# Binding an exposed strand of homocysteine S-methyltransferase

The surface our minibinder covers on Arthrobacter homocysteine S-methyltransferase is the edge of a beta strand, flanked by helices and loops bearing hydrophobic and acidic side chains. All structures and outcomes here are computed predictions, untested by experiment.

Target sequence: MLEQPQLIKQVHRDYFDAGAEIAITSSYQATPQGFAGRGIAEAEALELVALSVRLADEARGEFLVENPDAGPLLIAGSVGPYGAYLADGSEYRGDYVLTQREFKEFHRPRIGALVEARVGLLACETLPSFAEAEALLALVPDDAAGYRCCGNVDEALASRSGQNVPPPVSPSGYSRWSWATLGSSSSAP

Starting binder: MNLRIVIIPEGRRYVIIQDVDTGEMLVASAPLSNEFVARVDRDGSLRVYLEDENGNRRLLRVFRRQ

The binder has 66 residues, and below, numbers up to 66 are the binder's while higher ones are the target's. Each design mutates the reference, the best binder so far, which changes only when a design beats it.

## The first strand and the turn beyond it

Problem: In the starting binder, Pro9 ends the first strand against Gly120, Leu121 and Tyr147. Glu10 also meets Tyr147, and Arg13 grazes Cys149. What does P9V+E10G+R13I do?

Solution: The modelled interface deteriorates. The binder shifts, Val9 keeps only Tyr147, Gly10 brushes Asp154, and Ile13 finds no lasting partner. A more flexible turn may outweigh the hydrogen bonds gained elsewhere.

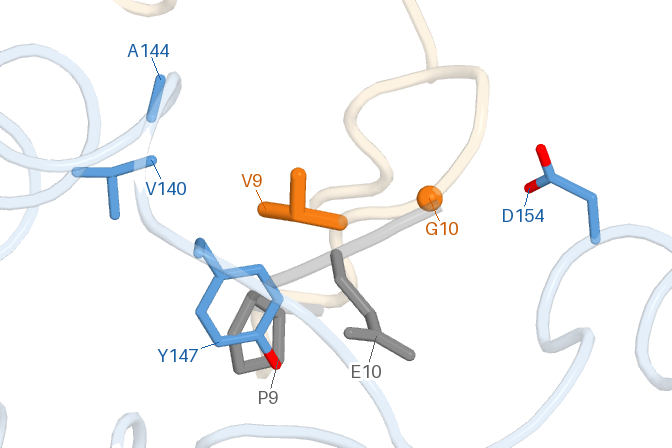
P9V+E10G near Tyr147 and Asp154, with the old binder overlaid on the new pose (old side chains gray, new orange, target blue). Throughout, dashed lines are the polar contacts of just the one model drawn; the text follows the consensus of the predictions, so the two can differ.

Problem: Loop residues Gly11 and Asn34 have no steady partners, and Arg64 only skims Phe130. How does G11L+N34S+R64M fare?

Solution: It is predicted to be harmful. The binder cannot be placed reliably, so contacts offer no explanation.

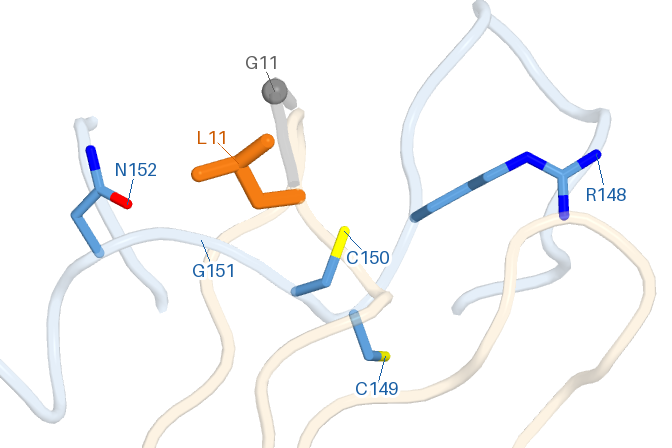
G11L overlaid on the reference pose, near Cys149 and Asn152.

Problem: Ile8 rests on Val153, Glu10 on Tyr147, and fifth-strand Leu46 on Phe130. What follows from I8L+E10F+L46F?

Solution: The modelled interface deteriorates sharply, leaving no dependable pose. The new rings may crowd their sites, and leucine favors strands less than isoleucine does.

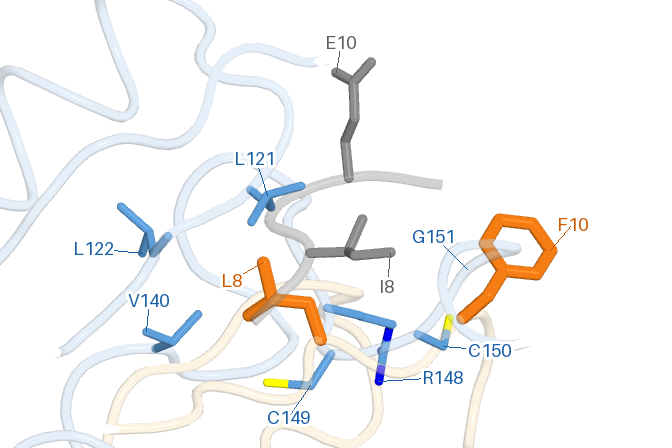
I8L+E10F overlaid on the reference pose, near Leu121 and Cys149.

Problem: Ile5 pairs its backbone with Cys124 and nestles among Leu127, Ala133 and Leu137, while second-strand Tyr14 lies against Asp154. What about I5F+Y14M?

Solution: This pair is predicted to be very harmful. The binder's placement becomes uncertain, perhaps because phenylalanine overfills the hydrophobic site.

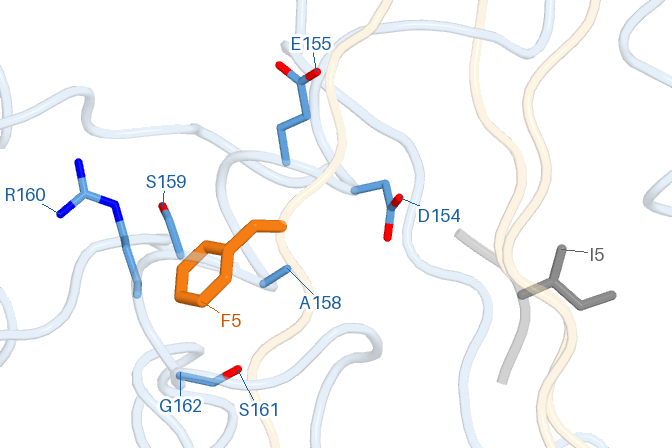
I5F overlaid on the reference pose, with Asp154, Ala158 and Ser161.

Problem: Val6 touches Leu121 and Trp177, Pro9 meets Gly120, Leu121 and Tyr147, and Tyr14 faces Asp154. What comes of V6I+P9Q+Y14R?

Solution: The modelled interface improves greatly, and this design becomes the reference. In a shifted pose, Ile6 contacts Trp177 and Leu182, Gln9 meets Ala144, and Arg14 forms a salt bridge with Asp154. Charge pairing and a slightly larger hydrophobic side chain plausibly help, though no mutation can be credited alone.

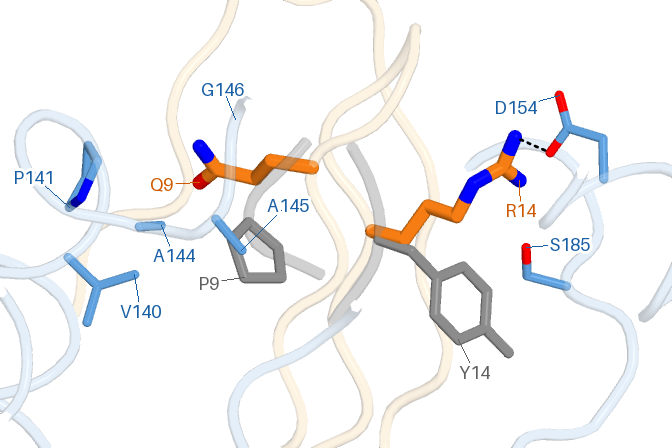
P9Q+Y14R near Ala144 and Asp154, with the old binder overlaid on the new pose.

## The central strand and its flanks

Problem: Ile6 now lies against Trp177 and Leu182, fourth-strand Arg39 brushes Glu134, and Leu46 contacts Phe130. How does I6F+R39K+L46H compare?

Solution: It is predicted to be very harmful. Phe6 reaches Leu121, Ala123, Trp177 and Trp179, and His46 still meets Phe130, but Lys39 has no steady partner. As the binder shifts, Phe63 and Arg65 leave Phe130, and Val40 loses its backbone hydrogen bond to Glu134. The ring may gain local contact at the expense of the overall fit.

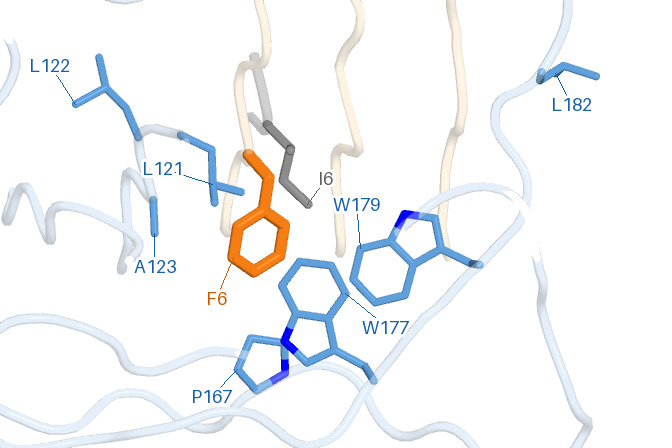
I6F among Leu121, Ala123, Trp177 and Trp179.

Problem: In the turn, Glu10 leans on Val153 and Gly11 has no consistent contact. What does E10D+G11Y bring?

Solution: The pair is predicted to be helpful and joins the reference. The pose adjusts, with Asp10 only grazing Tyr147, Cys149 and Val153, while Tyr11 hydrogen-bonds to Asp154. Giving that acid a partner alongside Arg14 could explain the gain, although the shorter Asp10 may contribute.

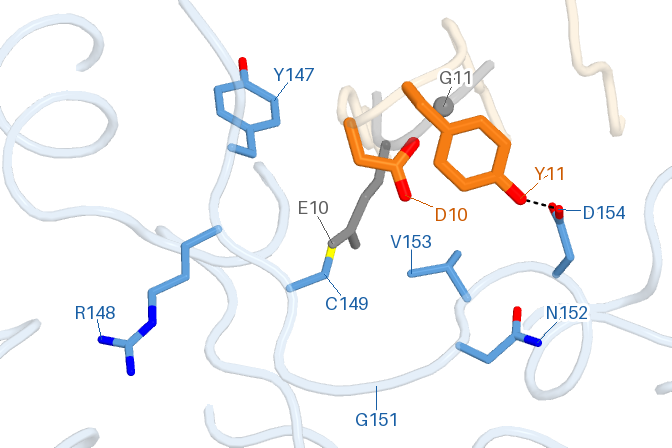
E10D+G11Y beside Tyr147, Val153 and Asp154.

Problem: On the second strand, Arg13 skims Pro141 and Gln18 has no stable contact, while third-strand Val27 sits against Ser185. What happens with R13I+Q18Y+V27S?

Solution: The modelled interface deteriorates badly, and no reliable arrangement emerges. Serine offers less nonpolar surface than valine and may also weaken the binder's own sheet.

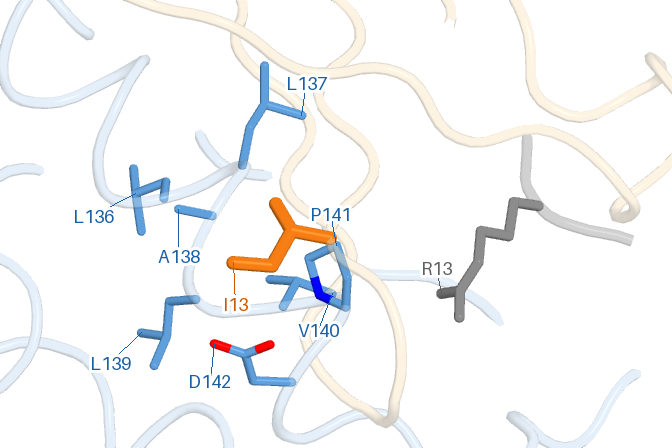
R13I overlaid on the reference pose, near Val140 and Pro141.

Problem: Asn2 lightly touches Thr126 and Leu127, Arg4 forms a salt bridge with Glu125 and leans on Trp177, and Ile6 meets Ala123 and Trp177. Where does N2Y+R4E+I6V lead?

Solution: The combination is predicted to be very harmful. Tyr2 lies along Thr126, Leu127 and Pro128, and Val6 touches Leu121 and Trp177. Glu4 bridges to Arg176 but sits near the similarly negative Glu125. That repulsion may contribute to a shift that costs Met1 and Leu3 some of their contacts.

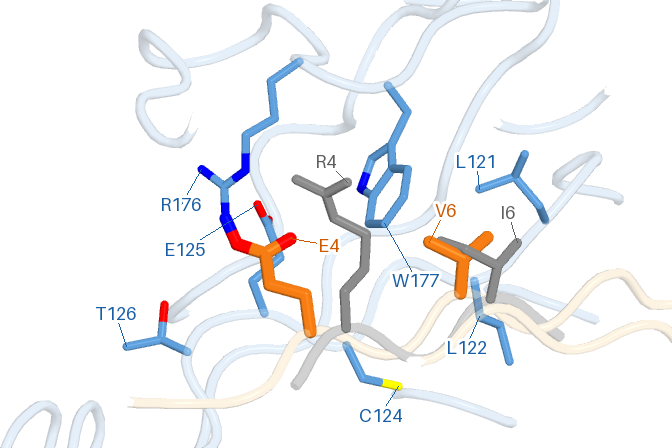
R4E+I6V near Glu125, Arg176 and Trp177.

Problem: Arg13 makes only glancing contact with Pro141, and loop residue Pro31 has no regular partner. What is the effect of R13Y+P31D?

Solution: The modelled interface deteriorates severely, with no trustworthy pose. The old contacts do not explain this, though the binder's loop shape or overall charge might matter.

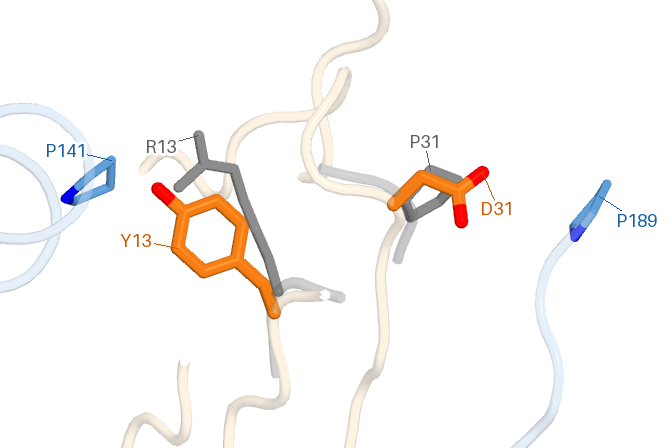
R13Y+P31D overlaid on the reference pose, with Pro141 and Pro189.

## The Phe130 patch and the Asp154 side

Problem: Leu3 pairs its backbone with Thr126 and Leu127 and presses against Leu127 and Phe130. Arg14 engages Val153 and Asp154, and Val27 meets Ser185. How does L3I+R14A+V27A turn out?

Solution: It is predicted to be very harmful, and the binder's position is unresolved. Alanine cannot form the Asp154 salt bridge, one plausible cost among these mutations.

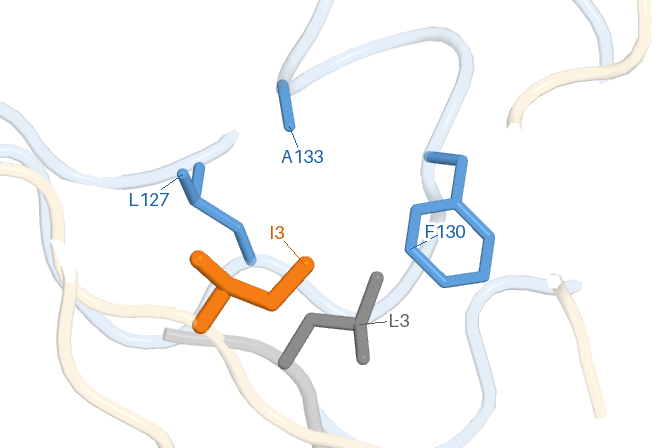
L3I beside Leu127, Phe130 and Ala133.

Problem: Ile8 contacts Leu121 and Val153. Near the binder's end, Arg65 lies on Phe130 and hydrogen-bonds to the Pro128 backbone. What does I8A+R65P change?

Solution: The modelled interface deteriorates greatly. Neither new residue keeps a steady contact, and in the shifted pose Leu3 loses its backbone bond to Thr126. Both replacements probably lack the reach to hold their ends of the interface.

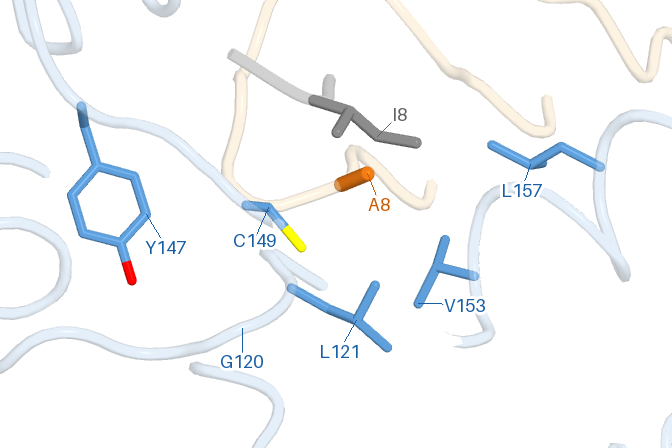
I8A near Leu121 and Val153.

Problem: Arg4 and Arg14 form salt bridges with Glu125 and Asp154 respectively, while second-strand Ile17 grazes Leu137. What about R4E+R14K+I17N?

Solution: These mutations are predicted to be very harmful, yielding no convincing pose. Lysine preserves the positive charge, but Glu4 may again repel Glu125, and polar Asn17 could unsettle the fold.

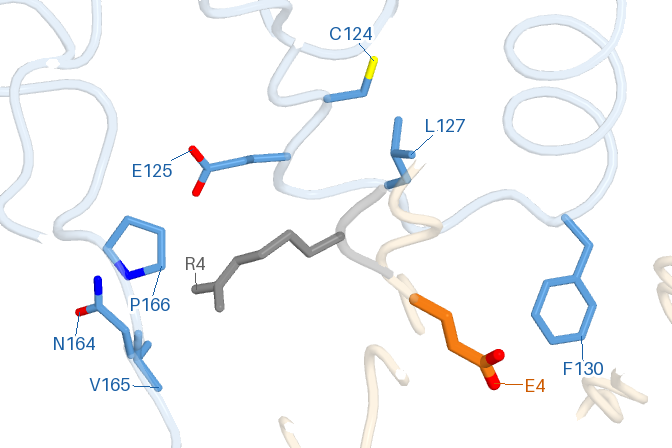
R4E overlaid on the reference pose, near Cys124 and Glu125.

Problem: Leu3 rests on Leu127 and Phe130, Ile7 pairs its backbone with Leu122 and touches Val140, and Arg14 bridges to Asp154. What results from L3I+I7Y+R14D?

Solution: The modelled interface deteriorates steeply, and placement is unreliable. Asp14 would likely repel Asp154, while tyrosine may be too bulky beside Val140.

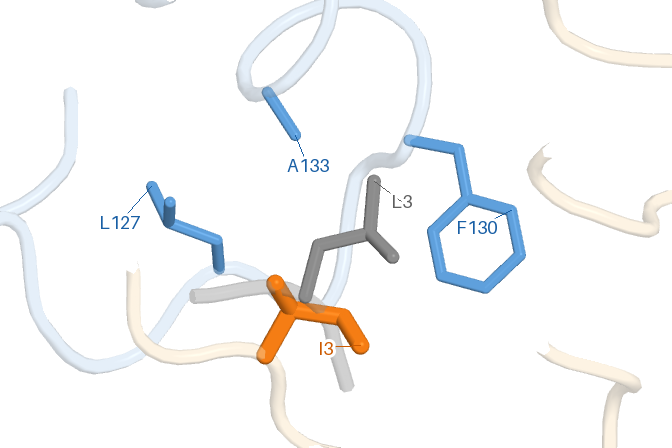
L3I with Leu127, Phe130 and Ala133.

Problem: Met1 covers Pro128, Ser129 and Phe130, Arg65 engages Pro128 and Phe130, and third-strand Ser29 has no steady partner. How does M1L+S29L+R65F do?

Solution: It is predicted to be very harmful. The binder adopts a different pose, with Leu1 on Ala144, Phe65 on Leu74 and Leu29 brushing Arg160. The original residues at both chain ends may help orient it around Phe130.

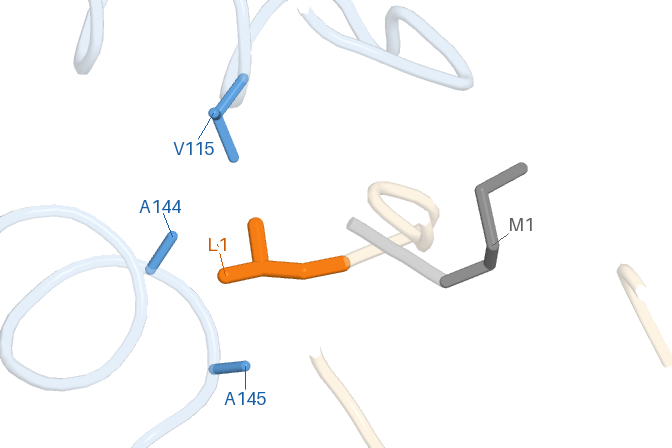
M1L near Val115, Ala144 and Ala145, with the old binder overlaid on the new pose.

## The whole interface

The best design carries V6I+P9Q+E10D+G11Y+Y14R. Its interface is confidently predicted and much improved over the start.

Final binder: MNLRIIIIQDYRRRVIIQDVDTGEMLVASAPLSNEFVARVDRDGSLRVYLEDENGNRRLLRVFRRQ

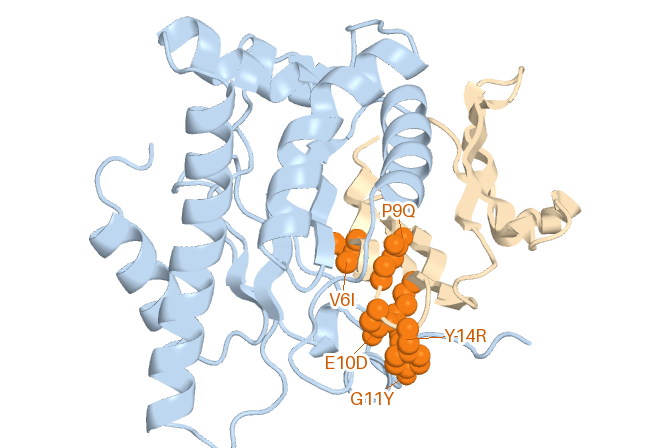
The final complex, with the target pale blue, the binder pale orange, and side chains that differ from the start as orange spheres.

The predictions favor a binder strand that pairs with the target's through the backbones of Leu3, Ile5 and Ile7, with aliphatic side chains there and at positions 6 and 8. Met1, Val40, Leu46, Phe63 and Arg65 supply nonpolar surface around the target's Phe130. Arg4, Arg14 and Arg39 answer the target's Glu125, Asp154 and Glu134, and Tyr11 adds a hydrogen bond to Asp154.

Because mutations always come in groups, individual warnings remain inferences. Still, the predictions disfavor aromatic rings at binder positions 5 to 7, acids at 4 or 14, alanine at 8 or 14, and replacing the residues that surround Phe130.